Biochemist: The target is a peptidase from Micrococcaceae: MSPGAERRNQRVEQIMWEVVDRLFETWADELQGINFAVRTAPTSASLERATARGETVPLGVATVRQERRNPHRSTRHVVLFRRPIETSAVDEHHLAHIVADVVIELVSEFLNVPPEEIDPIYGTGPHR

The starting binder is a nanobody: EVQLVESGGGLVQPGGSLRLSCAASGFAISDAFMSWVRQAPGKGLEWIGRIIDSGDIYYNPSLKSLVTISRDNSKNTLYLQMNSLRAEDTATYYCARSDITYDGDTLIYSPFAYWGQGTTVTVSS

Predicted complex (target, then binder):
Amino acid sequence: MSPGAERRNQRVEQIMWEVVDRLFETWADELQGINFAVRTAPTSASLERATARGETVPLGVATVRQERRNPHRSTRHVVLFRRPIETSAVDEHHLAHIVADVVIELVSEFLNVPPEEIDPIYGTGPHR
Amino acid sequence: EVQLVESGGGLVQPGGSLRLSCAASGFAISDAFMSWVRQAPGKGLEWIGRIIDSGDIYYNPSLKSLVTISRDNSKNTLYLQMNSLRAEDTATYYCARSDITYDGDTLIYSPFAYWGQGTTVTVSS
């Protein structure tokens, strides 16, 4: 099974791209240094952190990675966790709002701007 | 080496049309996710749209009626057609290439991994 075929069918990836494209209308300057990723499951570190805080399974993480072979590069990553996101959604409409809210929340962490100021769609859909 | 070189900018009257070009080298434009982005004087970057490897095109909704993105794979060149230009369309226009990579099961999308130097469009009577 080719990764390209599976990649094209994954709804969380497609919704993420649509959200990111919408945010670029206003925030392209701030977003140009951010990578966006979709991982199937949370990292062990993310799960341990959530457990220690008594929190539910994380839907994503904002993290900074430093390039080993280019030490002058430090890239910011917004990482979505596909399985927890899918498990939280009851239908396609709900899934789209969850993905949007998660992306906006994680971008908010990097921009230090309240999520409501980043995109007015934030928090307008069904609750997670 | 990935290079992107924009051209076709210049002075144009309000209501005019202009076609910008982005010549790509070091990769096949048909295999890439390519964007047009602009920056008006004193303002931040504004994303115009993207064409992906399949040829599908996604536009900033606020600009969709004003622009057309296309490419010519045989010339390895991306185009931006702009019509009915207004003073507010004065900006430096850039093309950019995205990267999509996999680290194991993780997809990583870098929307603006490579940039051209830009070409300036001035809309003035």
């Amino acid at each position: 099974m080719s990764p390209g075929a599976e990649r094209r069918n994954q709804r969380v990836e497609q919704i993420m791209w649509e959200v990111v494209d919408r945010l670029f209308e206003t925030w392209a300057d701030e977003l140009q240094g951010i990578n966006f990723a979709v991982r199937t499951a949370p990292t062990s570190a993310s799960l341990e952190r959530a457990t220690a805080r008594g929190e539910t399974v994380p839907l994503g993480v904002a993290t900074v990675r430093q390039e080993r072979r280019n030490p002058h590069r430090s890239t910011r990553h917004v990482v979505l966790f596909r399985r927890p996101i899918e498990t939280s959604a009851v239908d396609e409409h709900h899934l789209a709002h969850i993905v949007a809210d998660v992306v906006i929340e994680l971008v908010s962490e990097f921009l230090n701007v309240p999520p409501e100021e980043i995109d007015p769609i934030y928090g307008t859909g069904p609750h997670r | 080496e990935v290079q992107l070189v924009e051209s076709g900018g210049g002075l144009v009257q309000p209501g005019g049309s202009l076609r910008l070009s982005c010549a790509a080298s070091g990769f096949a434009i048909s295999d890439a996710f390519m964007s047009w982005v602009r920056q008006a004087p004193g303002k931040g970057l504004e994303w115009i749209g993207r064409i992906i490897d399949s040829g599908d095109i996604y536009y900033n909704p606020s600009l969709k009626s004003l622009v057309t993105i296309s490419r010519d794979n045989s010339k390895n060149t991306l185009y931006l057609q702009m019509n009915s230009l207004r003073a507010e369309d004065t900006a430096t226009y850039y093309c950019a290439r995205s990267d999509i990579t996999y680290d194991g099961d993780t997809l990583i999308y870098s929307p603006f991994a490579y940039w051209g130097q830009g070409t300036t469009v001035t809309v003035s009577s």

Where do they meet?

Structural biologist: Every structure and effect here is a computed prediction, with nothing measured. Numbering runs sequentially along each chain. The binder's CDR3 lies along a target strand, where binder L107 and Y109 make backbone hydrogen bonds to V38 and F36. Binder side chains also cover the target's helical W17, V20 and F24, while R50 and D53 in CDR2 form salt bridges with target D21 and R8.

Biochemist: Do the binder substitutions R50→H and P111→L weaken the interaction?

Structural biologist: Yes, the predicted weakening is large. Originally, R50 pairs with target D21 and P111 rests against target F24 and F36. The variant cannot be placed reliably, so its contacts are unknown.

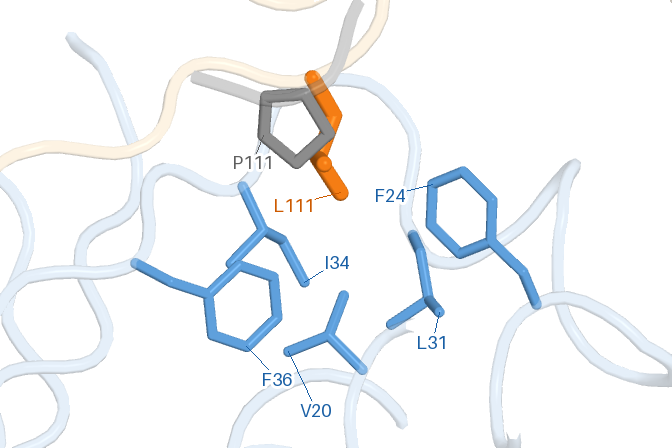
P111→L near target F24 and F36, with the old side chain gray, the new one orange and target residues blue. Dashes in these pictures mark polar contacts in a single prediction; the text follows the consensus of the predictions, so the two can differ.

Biochemist: True or false: R50→G with Y109→L binds less tightly than the start.

Structural biologist: True, far less tightly in the prediction, with no dependable pose. Glycine cannot form the salt bridge to target D21, and leucine may not fill the tyrosine's place against target W17, V20 and F36.

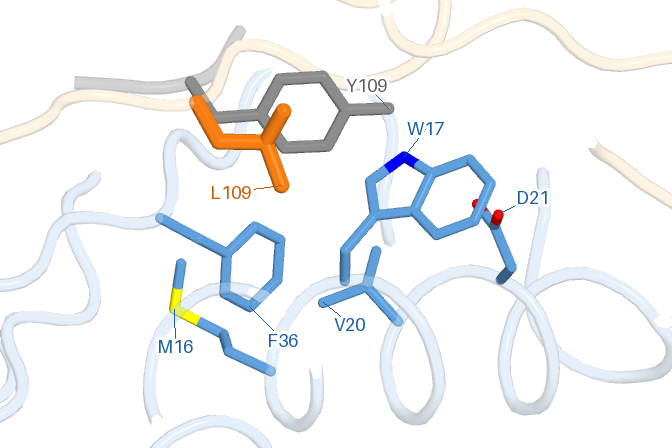
Y109→L near target W17, V20 and F36.

Biochemist: Does binding get worse or better with F33→Y and T106→I?

Structural biologist: Worse, the prediction says. In CDR1, F33 leans on target W17, whereas tyrosine finds no stable contact. Position 106 touches target R39 either way, and binder F112 loses target Q32. The added hydroxyl may be responsible, but neither substitution is isolated.

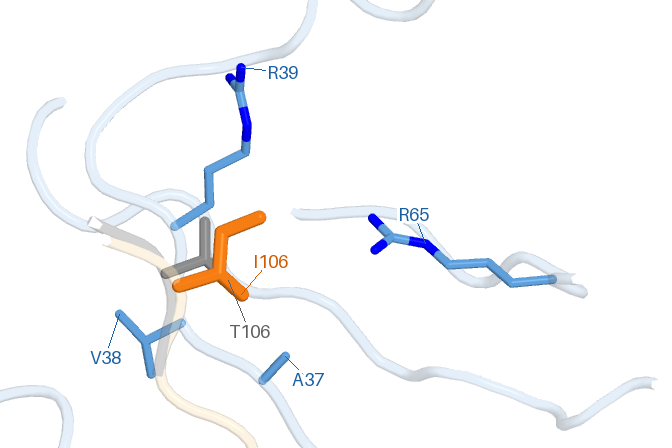
T106→I near target V38 and R39.

Biochemist: Suppose D105→T and P111→Y go in. What happens to binding?

Structural biologist: Predicted binding decreases. Position 105 trades a hydrogen bond to target T40 for contact with R39. Y111 keeps target F24, reaches V20 and hydrogen-bonds to D21, but loses F36. Binder I100 and Y102 also leave target W17 and R7, suggesting that the loop shifts.

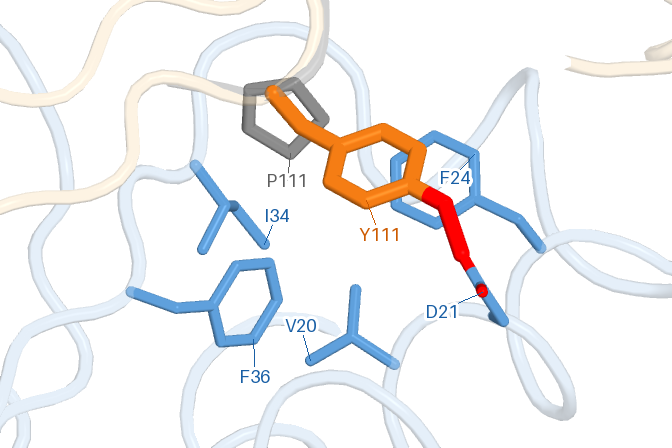
P111→Y near target V20, D21 and F24.

Biochemist: Is Y109→M with S110→F a neutral change?

Structural biologist: No, it is predicted to be very detrimental, and no clear binding arrangement emerges. It removes both the ring against target W17, V20 and F36 and the serine that hydrogen-bonds to target N35. Either loss could matter.

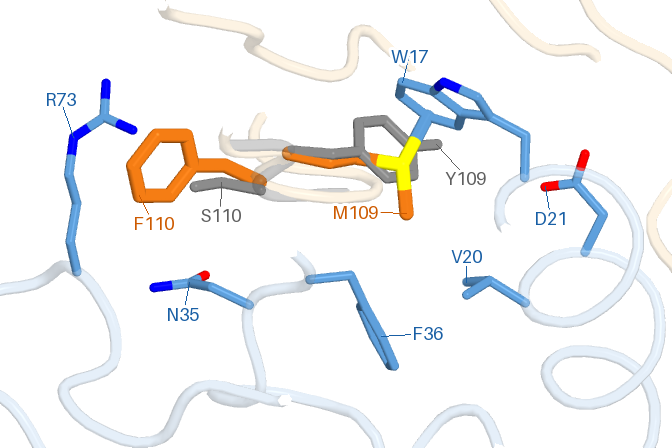
Y109→M and S110→F near target W17, N35 and F36.

Biochemist: Do I108→L and S110→D weaken the interaction?

Structural biologist: Yes, the modelled interaction is much weaker, and its geometry uncertain. Both original residues meet target N35. Isoleucine's branching favors an extended backbone, so leucine might loosen the strand pairing, or aspartate's charge might fit poorly.

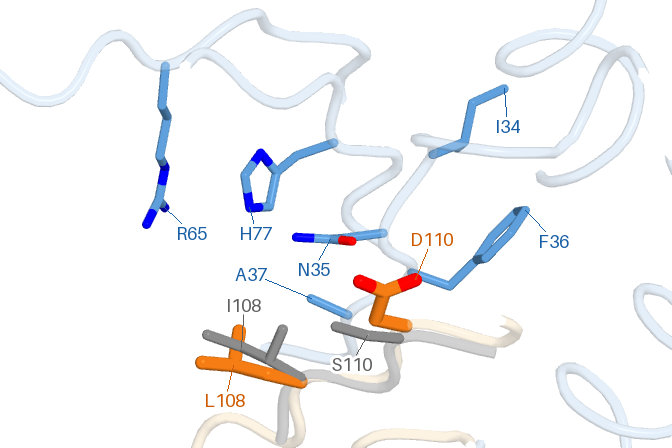
I108→L and S110→D near target N35 and A37.

Biochemist: True or false: I108→V with P111→M binds less tightly.

Structural biologist: True, by a wide predicted margin. Valine trims the side chain beside target N35, and methionine replaces a rigid ring against target F24 and F36. Without a trustworthy pose, extra loop flexibility is only a possible explanation.

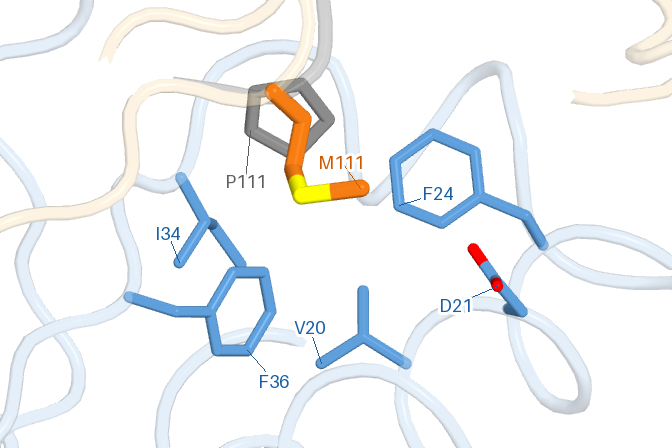
P111→M near target F24 and F36.

Biochemist: Is binding worse or better with R50→K and P111→R?

Structural biologist: Much worse, as computed, and the contacts are unresolved. Lysine keeps the charge but may not match arginine's reach to target D21. R111 brings a charge where proline meets the target's nonpolar F24 and F36.

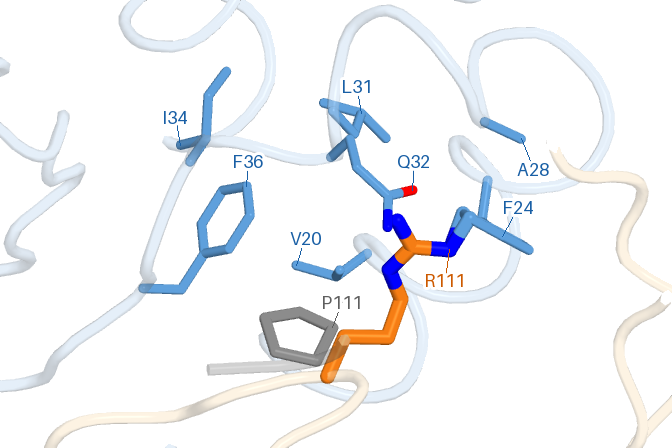
P111→R near target F24, I34 and F36.

Biochemist: What happens with T106→Y and L107→E?

Structural biologist: Predicted binding drops sharply, with no settled placement. Originally, T106 touches target R39, and L107 lies against target R7 and E13. Glutamate could be repelled by E13, though tyrosine's bulk may also contribute.

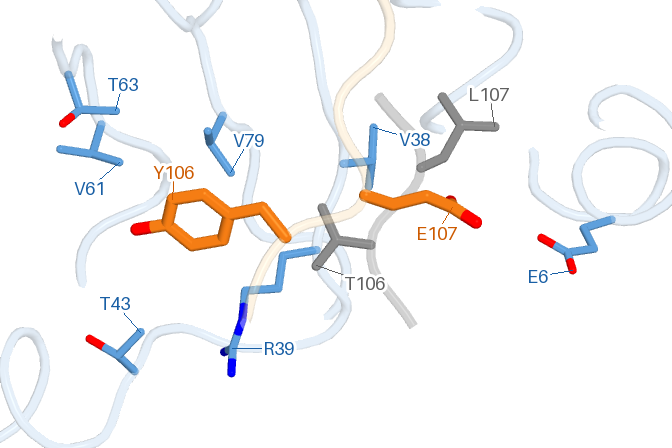
L107→E and T106→Y near target V38 and R39.

Biochemist: Is I108→P with F112→V neutral?

Structural biologist: No, it is expected to be highly detrimental, and its pose is unreliable. Proline beside target N35 could distort the strand pairing, while valine offers less surface than F112 presents to target F24 and Q32.

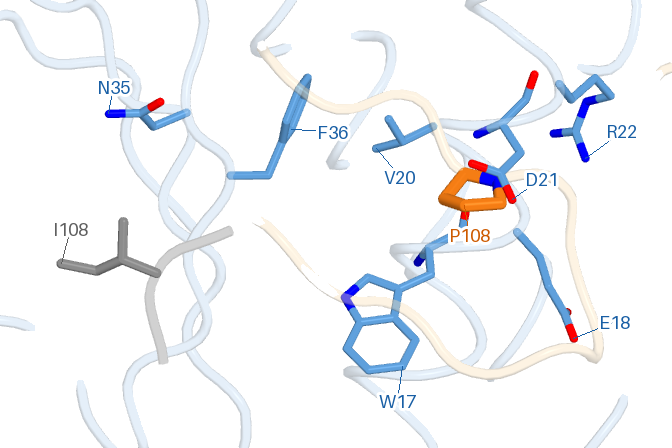
I108→P, with the variant laid onto the earlier design's pose, shown with target N35 and F36.

Biochemist: Do L107→E and P111→I weaken the interaction?

Structural biologist: Yes, greatly, according to the prediction. The leucine against target R7 and E13 and the proline against target F24 and F36 both go. No credible complex shows which loss matters more.

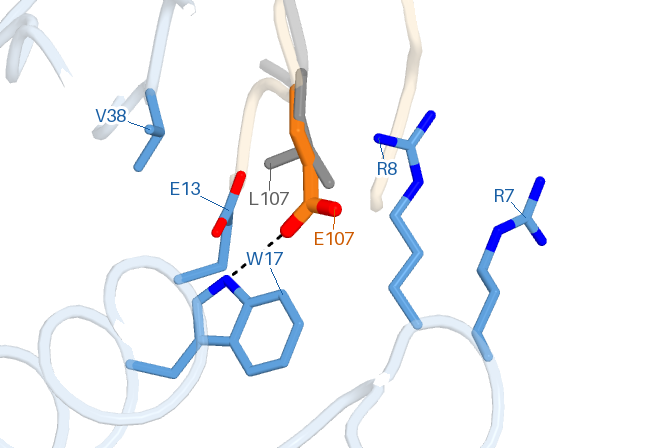
L107→E near target R7, R8 and E13.

Biochemist: True or false: D105→N with L107→N binds less tightly than the best design so far, still the start.

Structural biologist: True, predicted binding is weaker. N105 loses the hydrogen bond to target T40 and only grazes R39. N107 merely brushes target E13 and F36 through V38, without the backbone bond to V38. Binder T106 and F112 also lose target R39 and Q32. A small polar residue may anchor position 107 poorly.

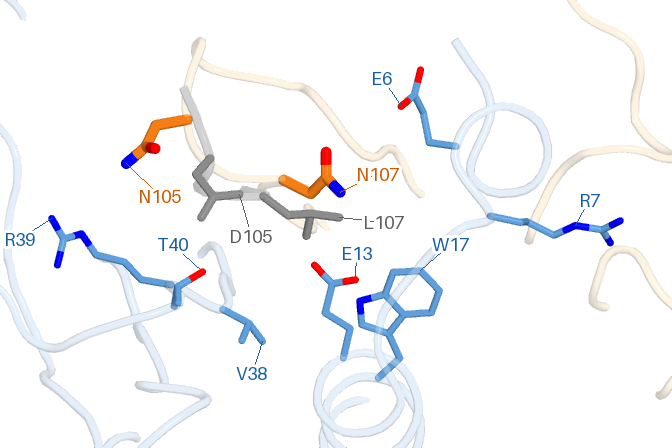
L107→N and D105→N near target E13, V38 and T40.

Biochemist: Does binding get worse or better with Y102→L and L107→W?

Structural biologist: Far better, by prediction, making this the best design so far. L102 keeps target R7 and adds P3. W107 retains the backbone bond to target V38, hydrogen-bonds to the G4 backbone and spreads across G4, R7, R8, E13, M16 and W17.

Elsewhere, binder N60 gains a hydrogen bond to the target's E25 backbone and binder D103 a salt bridge to target R68. Binder I100 exchanges target W17 for G4, and T106 loses target R39. Fuller coverage of the helical surface plausibly helps, but neither substitution can take sole credit.

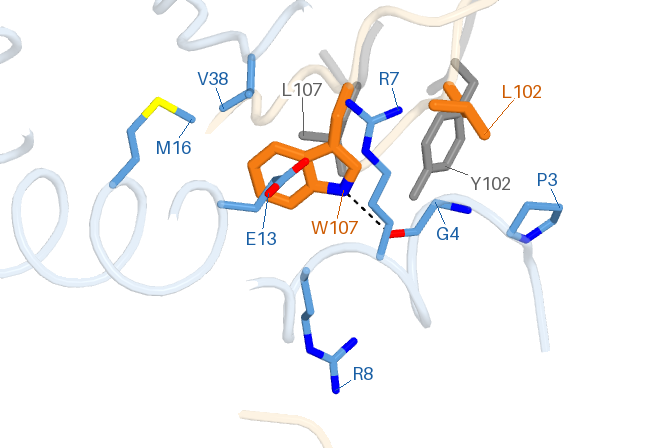
L107→W and Y102→L near target P3, G4, R7 and E13.

Biochemist: Suppose I100→F is added to that design. What happens?

Structural biologist: Predicted binding increases, and the substitution is carried forward. Isoleucine touches target G4 and R8; phenylalanine keeps both and reaches W17. Binder W107 also gains contact with target V38. The larger ring seems to span the space between R8 and W17 better.

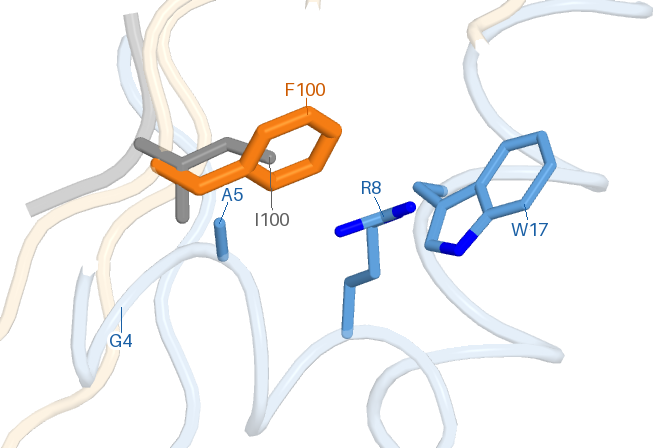
I100→F near target G4, R8 and W17.

Biochemist: On top of that, is Y58→R with W107→L neutral?

Structural biologist: No, it is predicted to be beneficial, and both are kept. In CDR2, Y58 has no consistent partner, whereas arginine forms salt bridges with target D21 and E25 and hydrogen-bonds to the D21 backbone.

Leucine at 107 covers less than tryptophan but keeps target R7, R8, E13 and the backbone bond to V38. Binder T106 and Y109 gain target R39 and M16, while F100 loses target G4, and hydrogen bonds from binder D105 to the T40 backbone and Y109 to D21 disappear. The new charge pairing probably outweighs the losses, though it is not isolated.

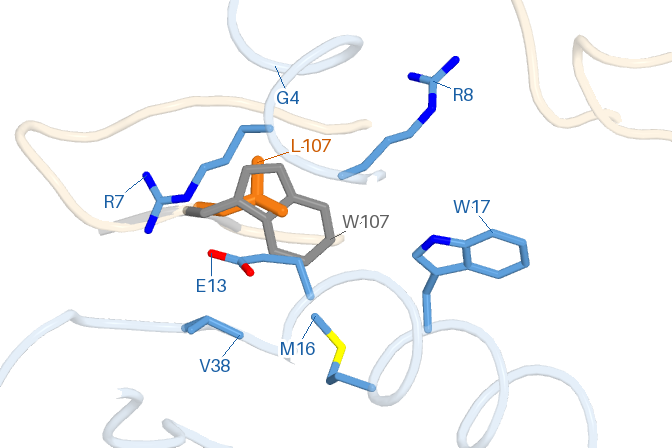
W107→L near target R7, R8, E13 and V38.

Biochemist: Which design is best overall?

Structural biologist: The one carrying Y58→R, I100→F and Y102→L, predicted to bind far better than the start, with a confidently modelled interface: EVQLVESGGGLVQPGGSLRLSCAASGFAISDAFMSWVRQAPGKGLEWIGRIIDSGDIRYNPSLKSLVTISRDNSKNTLYLQMNSLRAEDTATYYCARSDFTLDGDTLIYSPFAYWGQGTTVTVSS

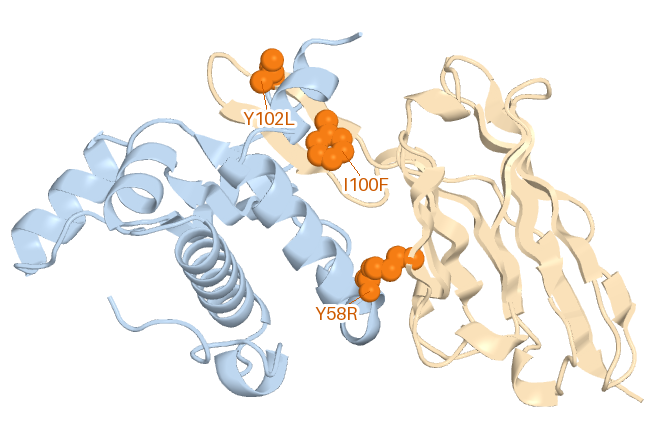
The whole final complex, with the target pale blue, the binder pale orange and side chains that differ from the start as orange spheres.

Biochemist: So what does this target want from a binder?

Structural biologist: The predictions favor a CDR3 whose backbone pairs with target F36 and V38, with leucine or tryptophan at 107, tyrosine at 109 and proline at 111 against the neighboring helices. They favor phenylalanine at 100 to reach target W17 and, on evidence from paired substitutions, leucine at 102 beside target P3 and R7. Arginines at binder 50 and 58 suit the target's acidic patch of D21 and E25.

Designs fare worse when they put glutamate or asparagine at 107, or replace binder R50 or residues from I108 through F112. Those substitutions all come in pairs, so the warning is firmer for that group of positions than for any single one.